Student: An arginine on one of the target's helices meets both the binder's opening loop and the start of its first helix. What are we looking at? These are the sequences.

Target: MSEDLSNDLVVLLGEDGFFALVEAHAGVRLYVPADPARSDLSSTIGNDAASRLAKSYPGGYIRVPLAREFRARRYVRDEMSNRDIARRLGLTESGVERLLKRARKSKPLGPRRKKDPRQIDMFDHPPD

Starting binder: NMTPEDRQEEIEETEVEILLAIQMIERYERRIRQGIADEADRAAYRRLLRILRRLRAKLRRLRQ

Folding the sequences together gives this model.
Amino acid sequence: MSEDLSNDLVVLLGEDGFFALVEAHAGVRLYVPADPARSDLSSTIGNDAASRLAKSYPGGYIRVPLAREFRARRYVRDEMSNRDIARRLGLTESGVERLLKRARKSKPLGPRRKKDPRQIDMFDHPPD
Amino acid sequence: NMTPEDRQEEIEETEVEILLAIQMIERYERRIRQGIADEADRAAYRRLLRILRRLRAKLRRLRQ
Repeated sequence: MSEDLSNDLVVLLGEDGFFALVEAHAGVRLYVPADPARSDLSSTIGNDAASRLAKSYPGGYIRVPLAREFRARRYVRDEMSNRDIARRLGLTESGVERLLKRARKSKPLGPRRKKDPRQIDMFDHPPD
Repeated sequence: NMTPEDRQEEIEETEVEILLAIQMIERYERRIRQGIADEADRAAYRRLLRILRRLRAKLRRLRQ
């Protein structure tokens, strides 16, 4: 398992909750209300993720990570172009190419639509 | 091959990660001090200490 910080937040918030958090607030200090119900936070990341975050950081601020590799992996699975990925992450297209090359080296990106060369037996069978 | 812009972007991302890691470590230290941490909490704490050490080393390398 990766030791990076994004994985810890994915465990805390769930993958979709963490993705929604970083899509909205990457890199900023975000106030976490002690009671997040009906908050802007709950509207953004969902009630369950907001509740978990508030339990960990009640009435405080959290520095939201940039999570560029995590976000890029999701964008590639959604078939977003490198140009659009660069725009979303605040990188150049060459920066995206380098990021994705690095991401593939550390962990497979998952199968692309029509090619499934990657051998199923390598890990688990189901989710990849 | 890293451009100056890519290097600066990496520095900024690493700095943000360090700040968050410190926040999370302080949270676990409080839980341990209060006697409410379970074994999963203590394992997460040890892992965060390793992550912080690696992030600081990465930042030093980026700033050389």

Tutor: That is Arg98 of the target, an RNA polymerase sigma factor 70 region 4 type 2 domain-containing protein from Rhizobiaceae. The first helix of the 64-residue minibinder runs from the target's basic Arg98, Arg102 and Arg68, across its hydrophobic Pro65, Ile62 and Leu5, to Tyr57. The second helix faces the target's acidic Glu3 and Asp8. Every structure and binding outcome here is a model's prediction, and none is an experimental measurement.

Student: What does changing glutamate 10 to aspartate, in the binder's first helix, do?

Tutor: It is expected to enhance affinity greatly. The shorter acid trades a salt bridge with target Arg102 for one with Arg98. Binder Glu9 also gains a hydrogen bond to the backbone of target Thr92, and binder Met24 meets target Leu9, so the benefit may lie in how the whole helix settles. This becomes the best design so far.

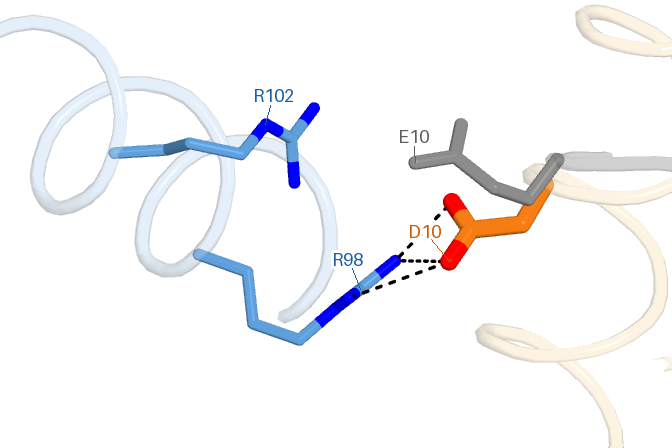
Glutamate 10 to aspartate near target Arg98 and Arg102, with the old side chain gray, the new one orange and target residues blue. Each close-up shows one of several predicted models, with close polar atoms joined by dashes; some don't hold up in repeat predictions, and the text doesn't count them.

Student: Building on that, what about glutamate 9 to phenylalanine?

Tutor: That design is less likely to bind, by the model. The ring still lies against target Leu91, and its backbone still bonds to target Arg68, but the hydrogen bond to Thr92 goes. A bulky aromatic may suit this partly polar spot poorly. Glutamate stays.

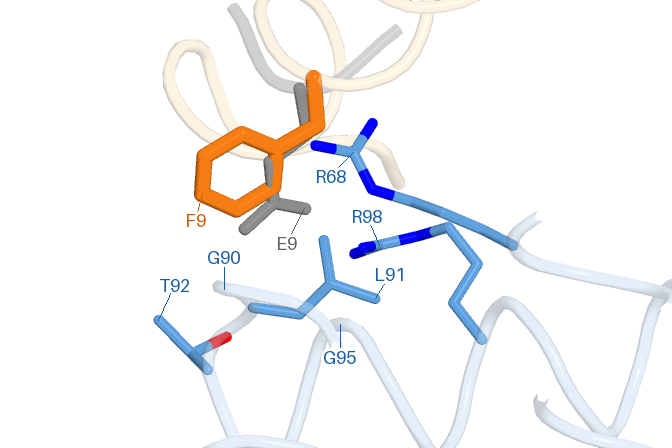
Glutamate 9 to phenylalanine, with target Arg68, Leu91 and Thr92.

Student: And arginine 27 to phenylalanine, toward the far end of that helix?

Tutor: Here it is expected to reduce affinity sharply, and it is not kept. The arginine rests against target Ser56 and hydrogen-bonds to its backbone. A phenyl ring cannot donate that bond, which may be why the model no longer places the binder reliably.

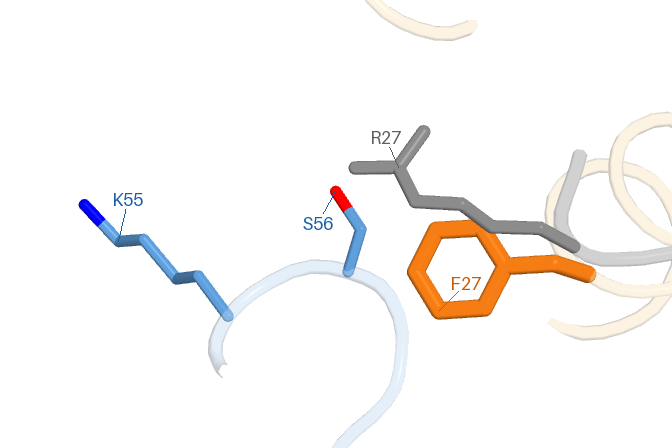
Arginine 27 to phenylalanine, with target Lys55 and Ser56.

Student: How does leucine 20 to tryptophan fare, in mid-helix?

Tutor: By the model, the design is far less likely to bind. Leucine fits against target Leu5 and Pro65, whereas tryptophan leaves the binder's position uncertain. The indole is probably too large for this hydrophobic center, and leucine remains.

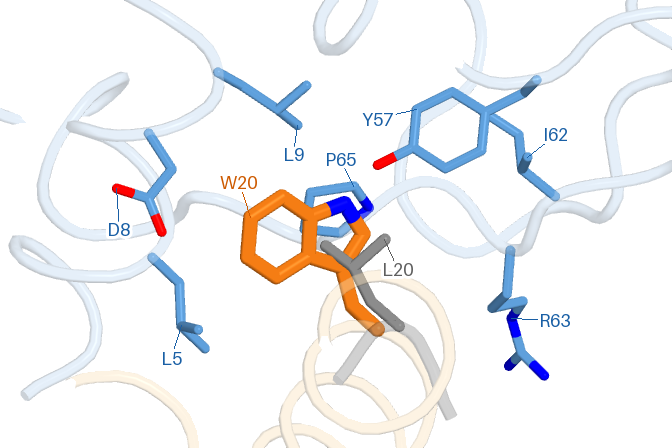
Leucine 20 to tryptophan among target Leu5, Leu9, Ile62 and Pro65.

Student: On the second helix, what about arginine 47 to tyrosine?

Tutor: That is expected to reduce affinity greatly, so arginine stays. It forms a salt bridge with target Asp8, which a neutral tyrosine cannot replace. No convincing complex emerges for the variant, suggesting that this charge pair helps hold the second helix.

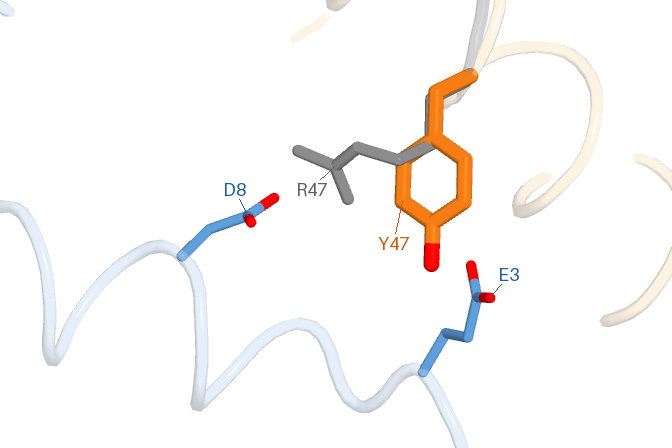
Arginine 47 to tyrosine, laid onto the earlier design's pose, with target Glu3 and Asp8.

Student: Back on the first helix, glutamate 13 to tyrosine?

Tutor: The model makes this design much less likely to bind, and it is set aside. Glutamate lies against target Leu66 and Arg68; with tyrosine, the docking is too uncertain to describe. An acid plausibly suits that arginine better than a large neutral ring does.

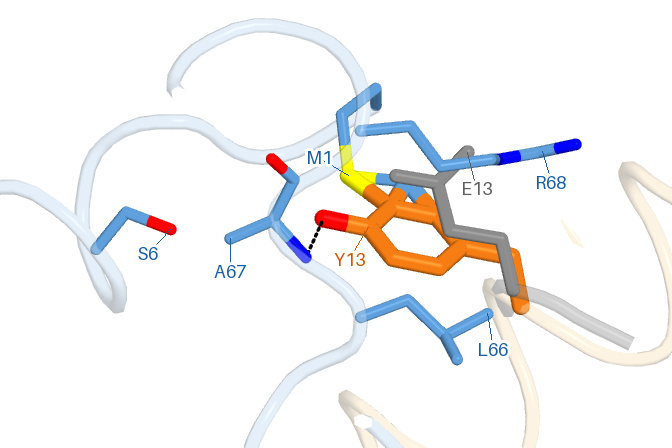
Glutamate 13 to tyrosine, with target Leu66, Ala67 and Arg68.

Student: Suppose two first-helix edits come together, aspartate 6 to glutamate and glutamine 23 to aspartate.

Tutor: The pair is expected to enhance affinity greatly. Binder Glu6 retains the salt bridge with target Arg98 and adds hydrogen bonds to that residue and Ser94. Binder Asp23 gives up glutamine's bond to the backbone of target Tyr61, keeps the one to Arg63, and gains a salt bridge with target Arg29. Both acids seem well matched to these basic surroundings, but neither can be credited alone. Both join the best design so far.

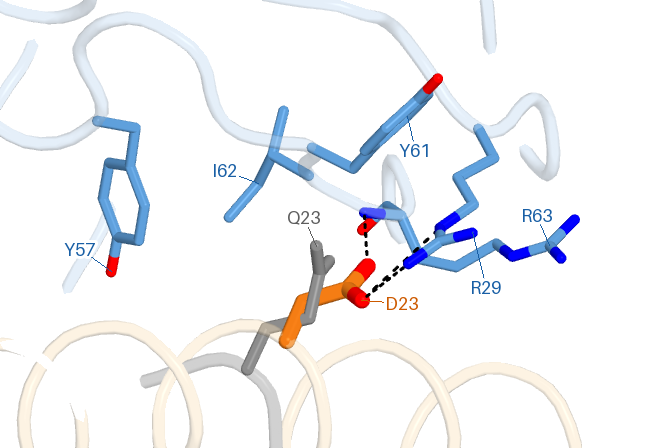
Glutamine 23 to aspartate, with target Arg29, Tyr61, Ile62 and Arg63.

Student: What does arginine 27 to phenylalanine do in this background?

Tutor: Now the design is more likely to bind, by the model, and the edit is carried forward. Arginine's contacts with target Ser56 go, while the ring keeps contact with Tyr57 and adds Pro58, both good partners for an aromatic. Since the same edit fares badly without the two new acids, perhaps they seat the helix so that the ring can use this surface.

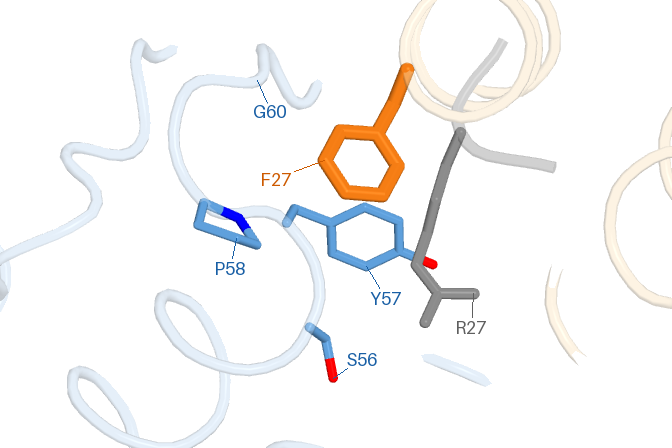
Arginine 27 to phenylalanine, with target Ser56, Tyr57 and Pro58.

Student: One turn back, what about methionine 24 to leucine?

Tutor: Expected affinity is about unchanged. Methionine reaches target Leu5, Tyr57 and Ile62, and leucine only Tyr57. New contacts from binder Met2 and Glu6 around target Arg98 may compensate. The best design so far keeps methionine.

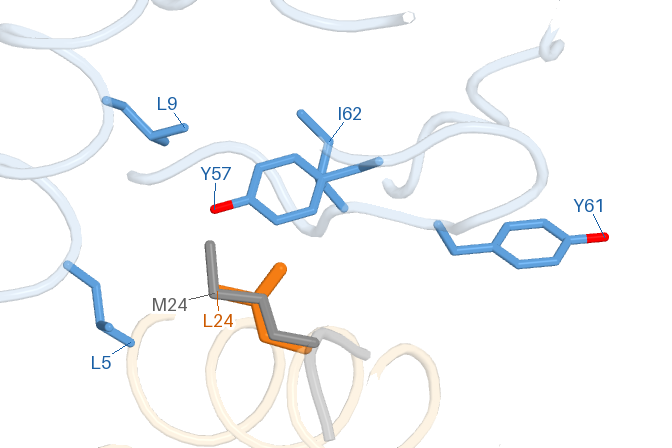
Methionine 24 to leucine, with target Leu5, Tyr57 and Ile62.

Student: And arginine 54 to alanine, on the second helix?

Tutor: The design is about as likely to bind, by the model. Arginine pairs with target Asp4, while alanine makes no lasting contact, so that salt bridge appears dispensable. The edit is not adopted.

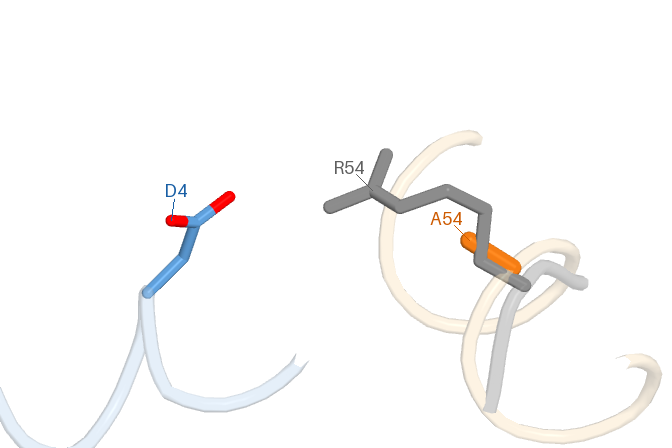
Arginine 54 to alanine, with target Asp4.

Student: What happens with leucine 19 to tyrosine, midway along the first helix?

Tutor: It is expected to reduce affinity severely. Leucine leans on target Arg63, whose long side chain offers some nonpolar surface. With tyrosine the model cannot settle on an arrangement, possibly because the ring lacks room. Leucine stays.

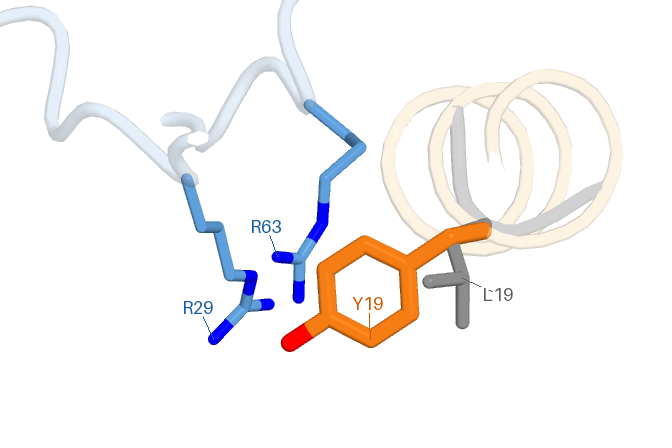
Leucine 19 to tyrosine, laid onto the earlier design's pose, with target Arg29 and Arg63.

Student: Near that helix's end, arginine 30 to glutamate?

Tutor: This design is far less likely to bind, by the model, and is dropped. Arginine donates a hydrogen bond to the backbone of target Gly59. Glutamate cannot, finds no stable partner, and the binder shifts. The arginine may pin this end in place.

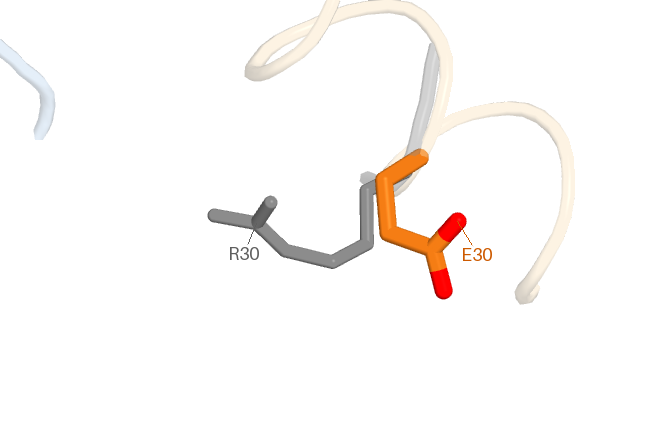
Arginine 30 to glutamate, with the old binder laid onto the new pose and no target residue close enough to draw.

Student: How about arginine 54 to methionine?

Tutor: That is expected to reduce affinity greatly, so arginine remains. The bridge to target Asp4 disappears with nothing in its place, the binder moves, and its Glu13 loses its packing and salt bridge with target Arg68. Alanine loses the Asp4 bridge harmlessly, so the local contacts do not explain this result.

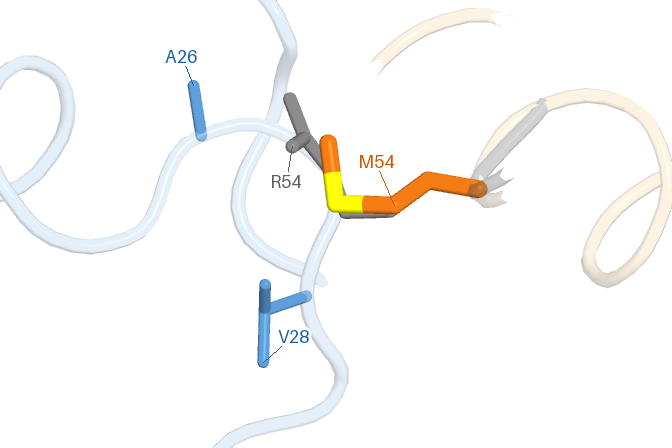
Arginine 54 to methionine, with the old binder laid onto the new pose, near target Ala26 and Val28.

Student: What if aspartate 10 to glutamate accompanies methionine 24 to leucine?

Tutor: Predicted affinity holds roughly level, and neither edit is kept. Binder position 10 loses its salt bridge, by now with target Arg102, and the leucine again reaches only target Tyr57. Aspartate's earlier advantage apparently depends on the rest of the design.

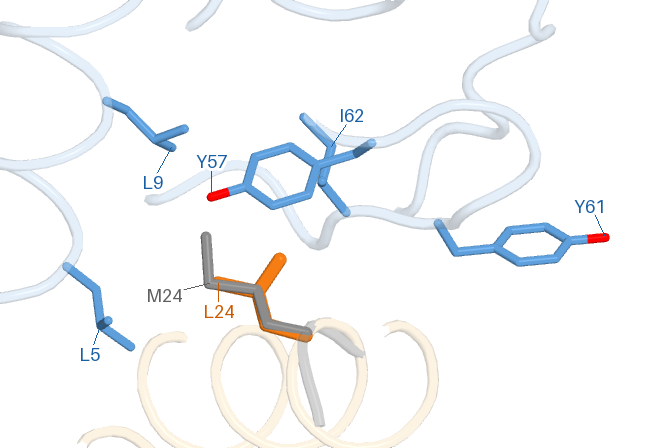
Methionine 24 to leucine in the paired design, with target Leu5, Tyr57 and Ile62.

Student: And glutamate 17 to lysine with glutamate 26 to phenylalanine, both on the first helix?

Tutor: By the model, that design is much less likely to bind. Binder Glu17 touches target Leu5 and bonds to its backbone, while binder Glu26 pairs with target Arg29. Replacing both leaves no trustworthy placement. Either the reversed charge or the lost bridge could be responsible, and both glutamates stay.

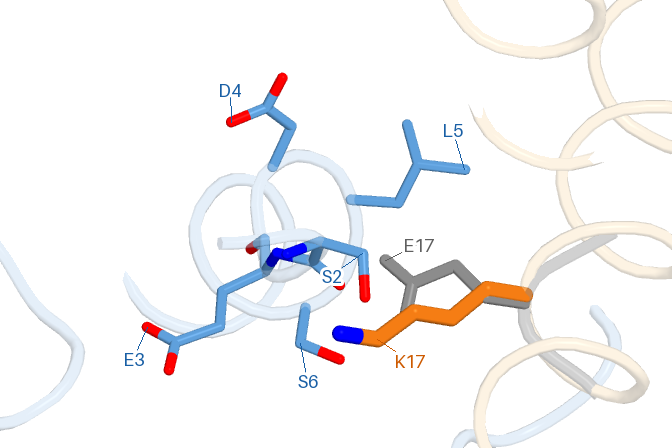
Glutamate 17 to lysine, laid onto the earlier design's pose, with target Asp4, Leu5 and Ser6.

Student: What about glutamate 13 to tyrosine with glutamate 17 to threonine?

Tutor: Together they are expected to reduce affinity sharply, and are discarded. Binder Glu13 holds target Arg68 by a salt bridge and a bond to its backbone, and binder Glu17 holds target Leu5. The variant has no dependable binding position. The tyrosine is harmful alone in an earlier background, so threonine's share is unknown.

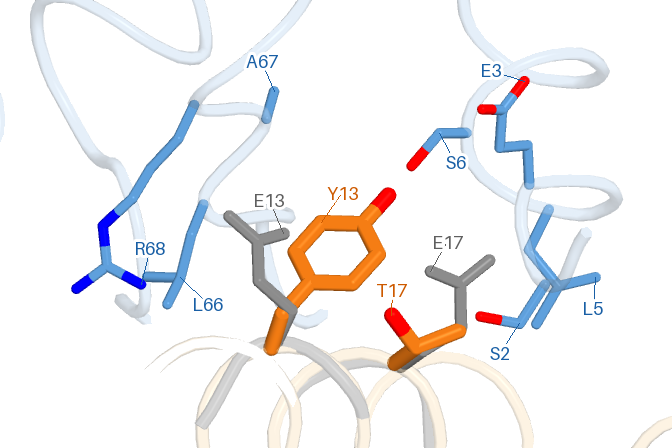
Glutamate 13 to tyrosine and glutamate 17 to threonine, laid onto the earlier design's pose, with target Leu5, Leu66 and Arg68.

Student: Take one edit on each helix, aspartate 23 to glutamate and lysine 58 to tyrosine.

Tutor: The model finds binding about equally likely. The longer acid keeps the bridge to target Arg29 but loses the bond to Arg63's backbone, and binder Glu26 lets go of Arg29. Tyrosine exchanges lysine's hydrogen bond to target Ser2 for contact with target Met1. Gains and losses may cancel, and neither edit is carried forward.

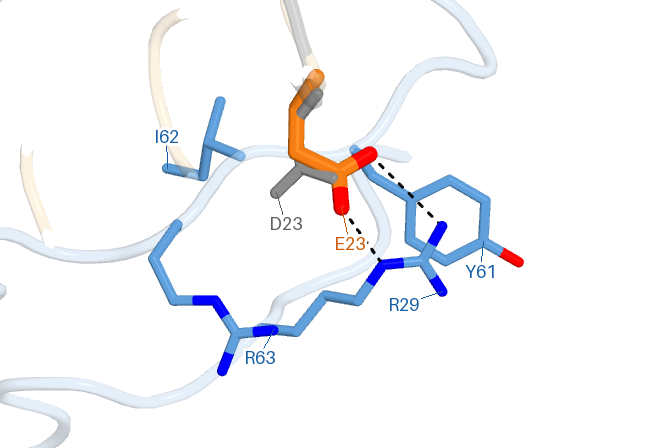
Aspartate 23 to glutamate, with target Arg29, Tyr61, Ile62 and Arg63.

Student: How do glutamate 9 to lysine and glutamate 26 to glycine fare together?

Tutor: They are expected to reduce affinity greatly, and are not kept. The glutamates contact target Leu91 and Arg29 respectively, and without them the model is unsure where the binder sits. Lysine may be repelled by nearby target arginines, while glycine removes a salt bridge and may loosen the helix. These effects cannot be separated.

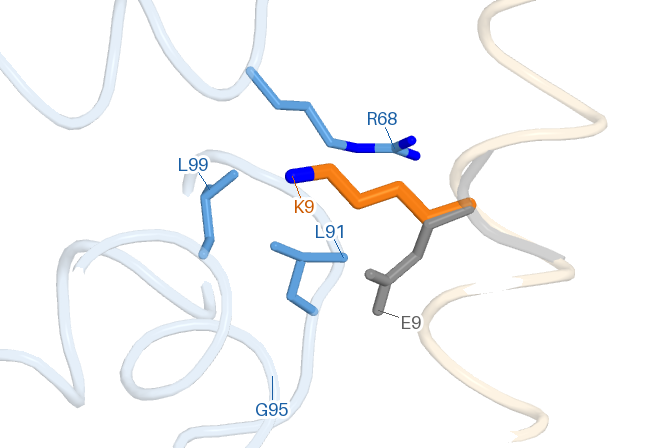
Glutamate 9 to lysine, laid onto the earlier design's pose, with target Arg68 and Leu91.

Student: And glutamate 9 to valine with aspartate 10 to glutamine?

Tutor: Expected affinity hardly moves, so the best design so far stands. Glutamate's packing against target Leu91 and aspartate's bridge to Arg102 dwindle to glancing contacts. Binder Thr3 now meets target Arg98, and binder Glu5 reaches target Leu91 and Thr92, which may make up the difference.

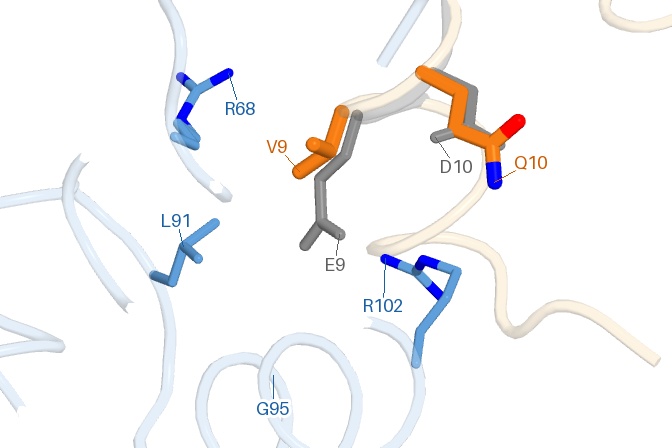
Glutamate 9 to valine and aspartate 10 to glutamine, with target Arg68, Leu91 and Arg102.

Student: Which design ranks highest overall?

Tutor: The one combining aspartate 6 to glutamate, glutamate 10 to aspartate, glutamine 23 to aspartate and arginine 27 to phenylalanine. By the model, it is far more likely to bind than the start, and its interface is predicted with confidence.

Its sequence: NMTPEERQEDIEETEVEILLAIDMIEFYERRIRQGIADEADRAAYRRLLRILRRLRAKLRRLRQ

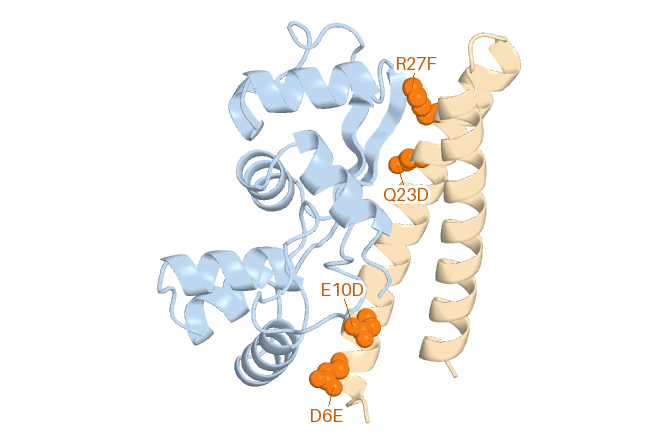
The whole final complex, with the target pale blue, the binder pale orange and side chains that differ from the start as orange spheres.

Student: So what does this target want from a binder?

Tutor: The predictions favor a helix whose acids meet the target's arginines: binder Glu6 at Arg98, Glu13 at Arg68, and an acid at position 23, alongside Glu26, at Arg29. Binder Glu17 at the backbone of target Leu5 may matter too, although among these acids only Glu13 is edited alone.

In the middle, they favor moderately sized hydrophobic side chains on the binder, with leucine at 19 and 20 and methionine or leucine at 24. Binder Phe27 suits target Tyr57 and Pro58 once the binder has Glu6 and Asp23. Binder Arg30 and Arg47 are worth keeping for the target's Gly59 backbone and Asp8.

Binder positions 9, 10 and 54 tolerate some changes, but phenylalanine at 9 and methionine at 54 are disfavored. Above all, the predictions argue against large aromatics at 13, 19, 20 and 47, a negative charge at 30, and losing the acid at 26 while putting lysine at 9 or 17.